Designing a minibinder for a bacterial N-acetyltransferase domain-containing protein

The surface this binder covers is a patch of loops, bordered by helices and strands, on a bacterial N-acetyltransferase domain-containing protein. It mixes aromatic and aliphatic side chains with charged groups and exposed backbone.

The target sequence is: MTKTMIRLASEQDAEKLQQLMHEAFTPLRELGIDWPSINANLDAVKENIDKNTTFVMTIDDEIISTITVRYPWGSVKSISGYPFVWWFATNPEYEGKGYGSQLLTYVEEAFLRDTLKSAAVTLGTSARLHPWLLKIYEKRGYEIYSEHENDDGDLGVIMRKVLIPERFDETILGQPPF

The starting minibinder, 72 residues long, is: MTKEEIKKIFKEIVKEKNKDWGEGIDIFELKDRMGEIIKEYFGEPNEEILKIFNKAVKELFEKFMEKLKKKQ

All structures and outcomes here come from computation, not from measurement. Each round alters the template, meaning the best design so far, and only a predicted improvement replaces it.

1. True or false: the E47V+L50M variant and the template bind about equally? False; the variant is predicted to bind worse. The binder's Glu47 hydrogen-bonds to target Ser75 and the Val76 backbone, which valine's side chain cannot do. Binder Met50 keeps leucine's contacts with target Trp73 and Phe178 but loses Ser75 and Val76. Either change could be responsible, since both loosen the hold on this loop.

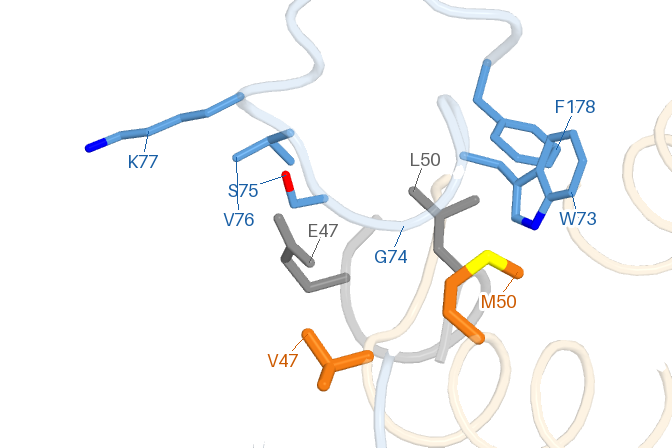
E47V+L50M beside target Trp73, Ser75, Val76 and Phe178, with old side chains gray, new ones orange and target residues blue. Dashes in these pictures mark polar contacts in a single prediction; the text goes by what most predictions agree on, which may be fewer bonds.

2. Does binding get worse or better with L50A? Worse, the prediction says. The binder's Leu50, in its third helix, touches target Trp73, Ser75, Val76 and Phe178, whereas alanine reaches only Gly74 and the binder shifts position. Alanine is probably too small to fill this space.

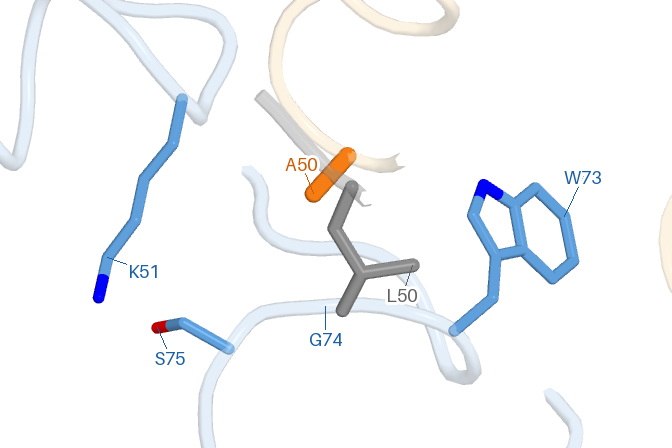
L50A near target Trp73, Gly74 and Ser75, with the old binder overlaid on the new pose.

3. Is D26N+F28P a stronger binder than the template, or a weaker one? A far weaker one, as modelled. In the template, binder Asp26 forms a salt bridge with target Arg167, and binder Phe28 rests against target Tyr82 and Ile172. The variant cannot be placed reliably, so its contacts are unknown. Proline may distort the binder's second helix, but its effect is not isolated.

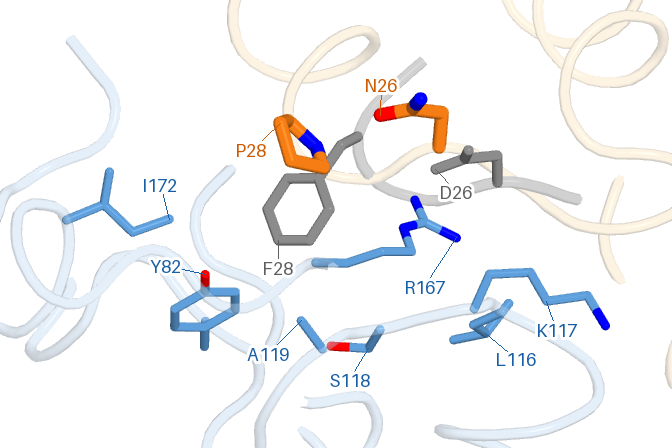
D26N+F28P with target Tyr82, Lys117, Arg167 and Ile172.

4. Does the N54F variant gain or lose affinity? Neither; predicted affinity is about the same, and the template stays. The binder's Asn54 hydrogen-bonds to target Trp73 and the Lys51 backbone. Phenylalanine instead lies against target Lys51, Asn52 and Tyr71, so new packing may offset the lost bonds.

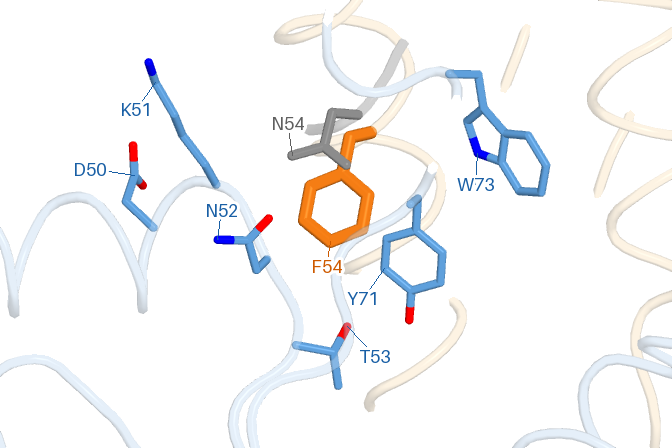
N54F among target Lys51, Asn52, Tyr71 and Trp73.

5. If L50Q+K58L+L68M is made, does binding suffer? Yes, predicted binding suffers greatly, and no dependable arrangement of the complex emerges. Glutamine puts a polar group where binder Leu50 meets target Trp73 and Phe178. Leucine cannot reproduce binder Lys58's hydrogen bonds to the target backbone at Ile49, Asp50 and Asn52. Binder Leu68 only grazes target Thr115, making the first two changes the likelier causes.

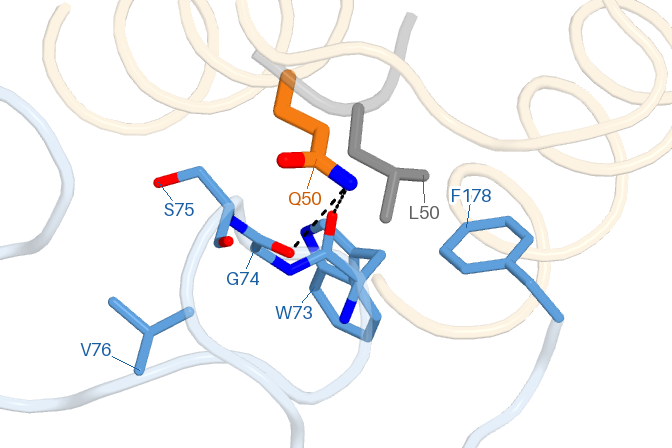
L50Q facing target Trp73, Ser75, Val76 and Phe178.

6. Is it true that M65F and the template bind about equally? No; the variant is predicted to bind better and becomes the template. The binder's Met65, late in the third helix, sits among target Leu8, Phe55 and Phe111. Phenylalanine keeps these partners and adds target Tyr106. A broad, rigid ring plausibly fills this largely aromatic patch better than a flexible chain does.

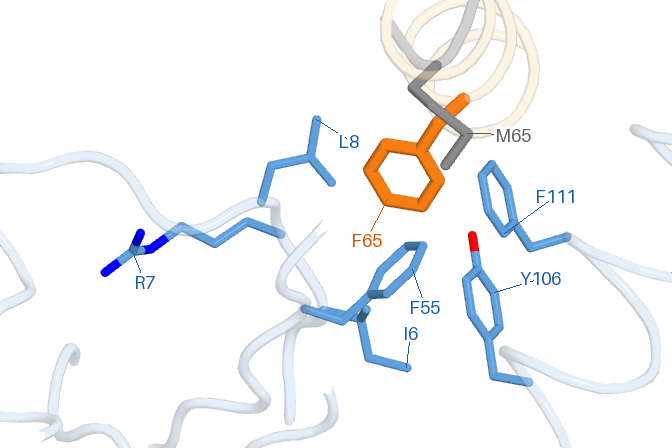
M65F among target Leu8, Phe55, Tyr106 and Phe111.

7. Does G24N make binding worse or better? Most likely neither, by the prediction, so it is not kept. The binder's Gly24 lies in a loop, just brushing target Thr115 and Lys117. Asparagine finds no lasting partner, which suggests that this side chain contributes little.

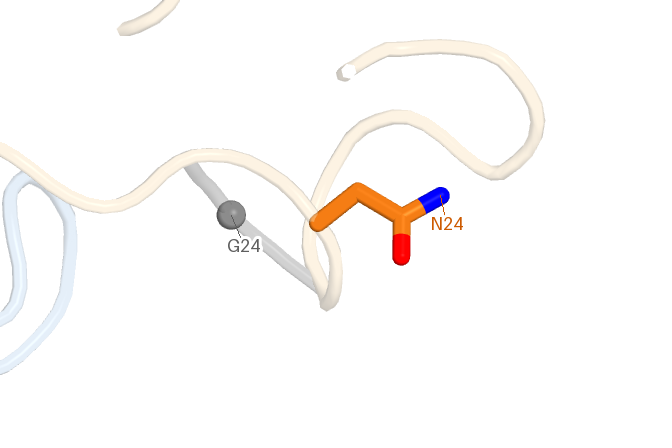
G24N with the old binder overlaid on the new pose and no target residue near enough to draw.

8. Which describes K31Y+V57H, a stronger binder than the template or a weaker one? A weaker one, as computed. Binder Tyr31 gains target Pro72 but gives up lysine's contact with Phe178 and hydrogen bond to the Pro177 backbone. Binder Val57 leans on target Trp73, and the larger, more polar histidine also reaches Tyr71. This round cannot separate the two effects.

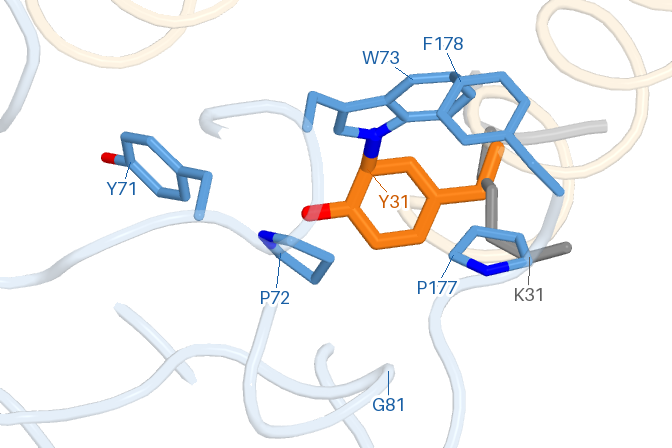
K31Y beside target Pro72, Trp73, Pro177 and Phe178.

9. Does E47G+N54Y gain or lose affinity? It is predicted to lose affinity. Glycine removes binder Glu47's hydrogen bonds to target Ser75 and Val76, and may loosen the helix. Binder Tyr54 hydrogen-bonds to the target backbone at Trp73 instead of Lys51. Since round 4 tolerates a ring there, losing the glutamate is the more plausible cause.

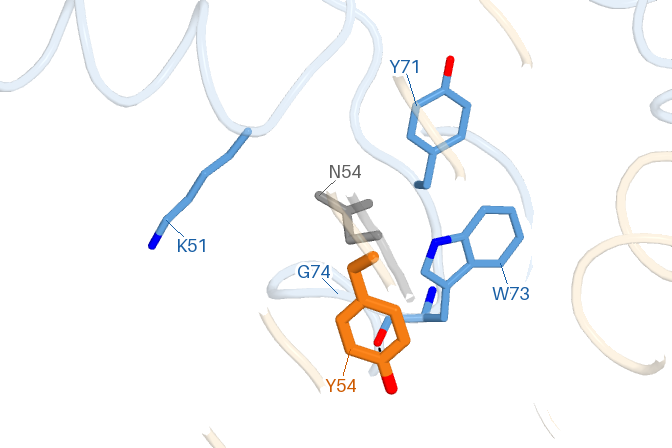
N54Y with target Lys51, Tyr71, Trp73 and Gly74.

10. Would binding suffer with I27M+K58N+F65W? Yes, it is expected to. Binder Met27 retains isoleucine's contacts and adds target Pro72. Binder Asn58 trades lysine's packing along target Asp50 to Asn52 for hydrogen bonds to Asn52 and Thr53. Binder Trp65 loses target Tyr106 and Phe111 and meets Ile6 and Arg7. It may be too large for its patch, though no change is tested alone.

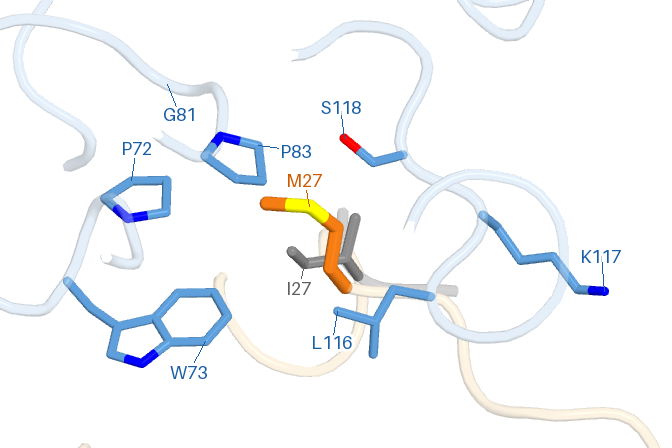
I27M near target Pro72, Trp73, Pro83 and Leu116.

11. True or false: E62M binds about as well as the template? False; its modelled binding is worse. The binder's Glu62 lies against target Leu8 and Thr53 and hydrogen-bonds to the latter. Methionine only skims Leu8, and binder Phe65 loses target Phe111. The threonine hydroxyl appears to favor a polar partner.

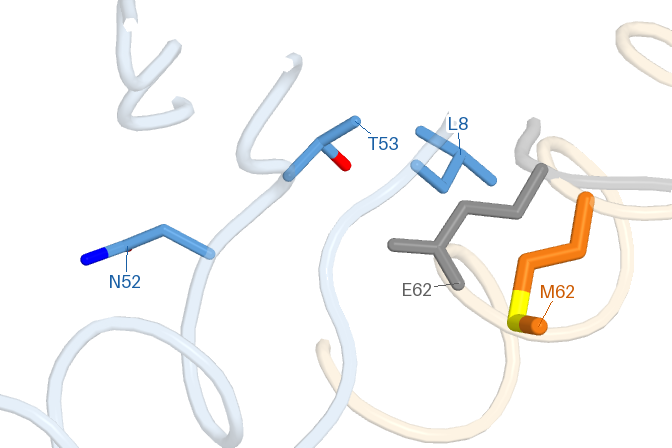
E62M beside target Leu8, Asn52 and Thr53.

12. Is binding worse or better with F28H+F61L? Better, by the prediction, and both changes enter the template. Binder His28 keeps target Tyr82, exchanges Ile172 for Ser118, and hydrogen-bonds to the Ala119 backbone, which a phenyl ring cannot do. Binder Leu61 stays on target Tyr71 and Leu116 but leaves Trp73 and Phe111. The new bond or an easier fit could help, so neither change takes sole credit.

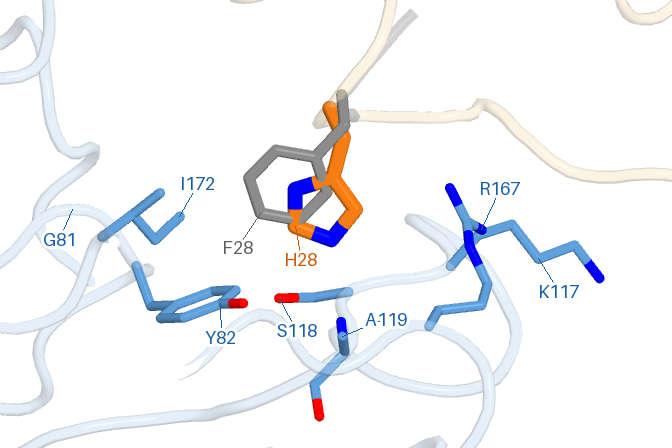
F28H among target Tyr82, Ser118, Ala119 and Ile172.

13. Does V57H make a stronger binder or a weaker one? A weaker one, as predicted. Binder His57 keeps valine's contact with target Trp73 and adds Tyr71, but nearby binder Asn54, Lys55 and Lys58 each lose some packing. A bulkier, polar ring may unsettle this stretch of helix.

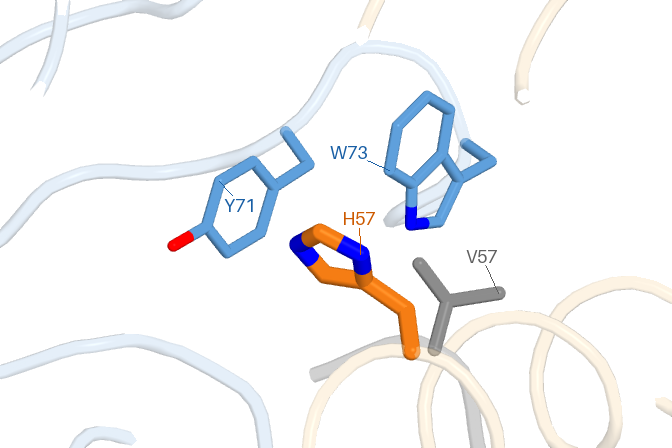
V57H against target Tyr71 and Trp73.

14. Is affinity gained or lost with M34Y+K58F+F65Y? Computed affinity falls sharply. Binder Tyr34 keeps methionine's partners, target Trp73 and Phe178. Binder Phe58, however, loses lysine's bonds to the target backbone at Ile49 and Asp50, and binder Tyr65 leaves target Phe55, Tyr106, Phe111 and Thr115. Releasing both anchors of the third helix probably explains the drop, though the blame cannot be divided.

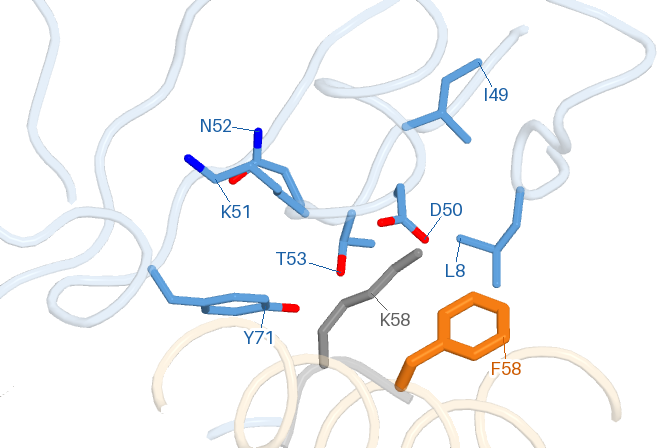
K58F with target Leu8, Ile49, Asp50 and Asn52.

15. If K31Y is made alone, does binding suffer? Yes, predicted binding declines. In the binder's second helix, Lys31 lies along target Trp73, Pro177 and Phe178. Tyrosine adds hydrogen bonds to the target backbone at Pro176 and Pro177 but loses Phe178, and a few contacts elsewhere lapse. These exchanges do not clearly explain the decline.

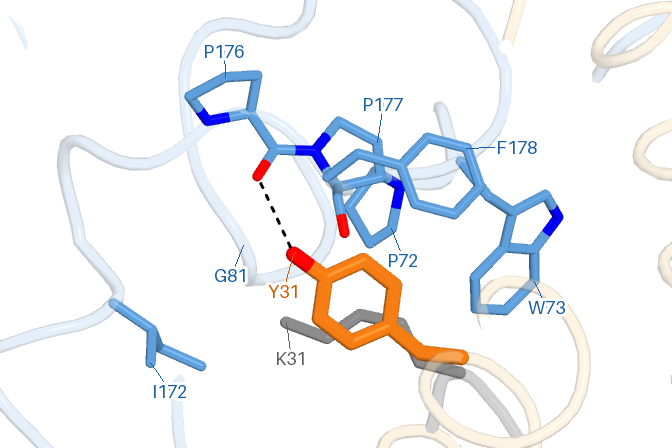
K31Y near target Trp73, Pro176, Pro177 and Phe178.

16. Is it true that I27L+V57H and the template bind about equally? No; the variant is modelled to bind worse. Binder Leu27 keeps the backbone bond to target Leu116 but swaps Tyr71 and Ser118 for Pro83. Binder His57 again meets target Tyr71 and Trp73, with the same neighboring losses as in round 13, so it may account for the result alone.

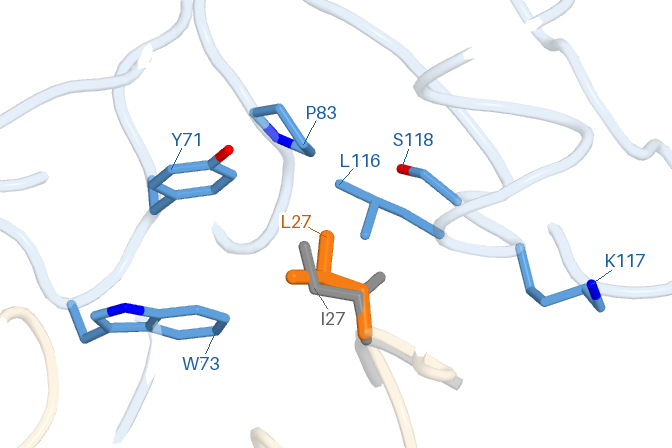
I27L among target Tyr71, Pro83, Leu116 and Ser118.

17. Does binding get worse or better with K3E+D26S+K63E? Better, as computed, and all three changes are kept. Serine gives up binder Asp26's salt bridge to target Arg167, while binder positions 3 and 63 have no stable target contact before or after. Elsewhere, binder Lys31 gains target Pro72 and binder Leu61 gains target Trp73. The contacts offer no clear cause; a more negative overall charge is one possibility.

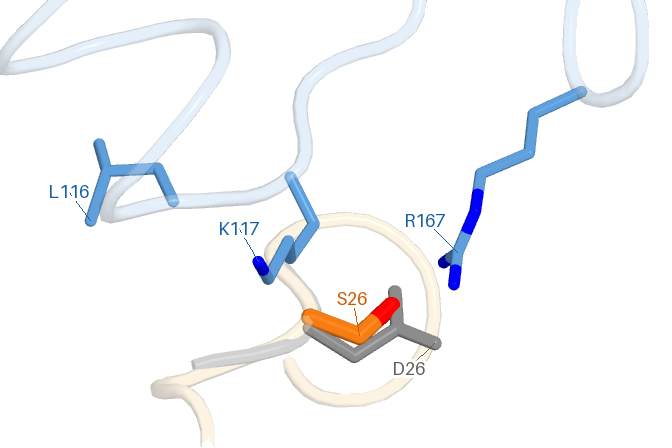
D26S beside target Leu116, Lys117 and Arg167.

18. Is E5K+K31Y+D32A a stronger binder than the template, or a weaker one? A much weaker one, the prediction says. Binder positions 5 and 32 stay out of steady contact. Binder Tyr31 reaches target Gly81, Pro176 and Pro177, while binder Ile27 loses its packing against target Tyr71 and Leu116. Tyrosine is unfavorable alone in round 15, and the more positive charge may add to the cost.

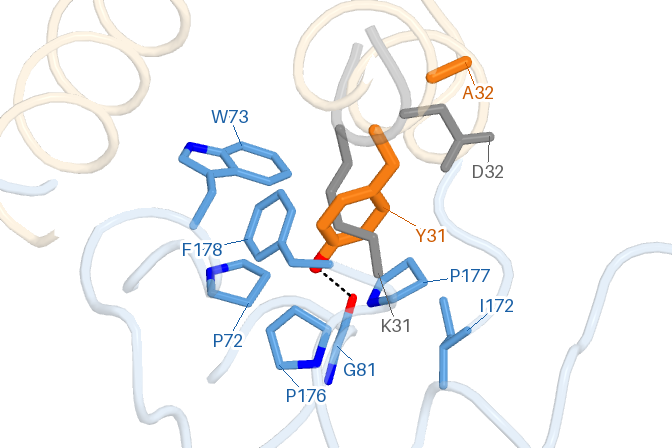
K31Y+D32A with target Trp73, Gly81, Pro177 and Phe178.

The best design overall comes from round 17, carries K3E+D26S+F28H+F61L+K63E+M65F, and is predicted to bind far better than the start, with a confidently modelled interface.

Its sequence is: MTEEEIKKIFKEIVKEKNKDWGEGISIHELKDRMGEIIKEYFGEPNEEILKIFNKAVKELLEEFFEKLKKKQ

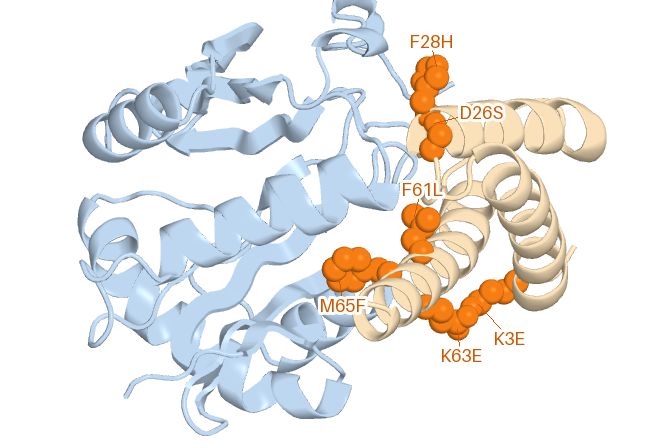
The whole final complex, with the target pale blue, the binder pale orange and side chains that differ from the start as orange spheres.

The predictions favor a binder that surrounds target Trp73 and Phe178 with aliphatic groups, supplied by its Ile27, Met34, Leu50, Val57 and the long chain of Lys31. They also favor phenylalanine at binder position 65, against target Phe55, Tyr106 and Phe111, the only gain traced to a single change. Binder His28 and Leu61 are favored as a pair, as are Glu3, Ser26 and Glu63 as a group.

Around this core, the favored side chains make hydrogen bonds: binder Glu47 to target Ser75 and Val76, binder Lys58 to the target backbone around Asp50, and binder Glu62 to target Thr53. Binder Ile25 and Ile27 also pair backbone to backbone with target Thr115 and Leu116. The salt bridge to target Arg167 appears dispensable.

In the binder, the predictions argue against alanine at 50, histidine at 57, methionine at 62 and tyrosine at 31. With less certainty, because the changes come in combinations, they also discourage proline at 28, replacing Glu47 or Lys58, and rings larger than phenylalanine's side chain at 65.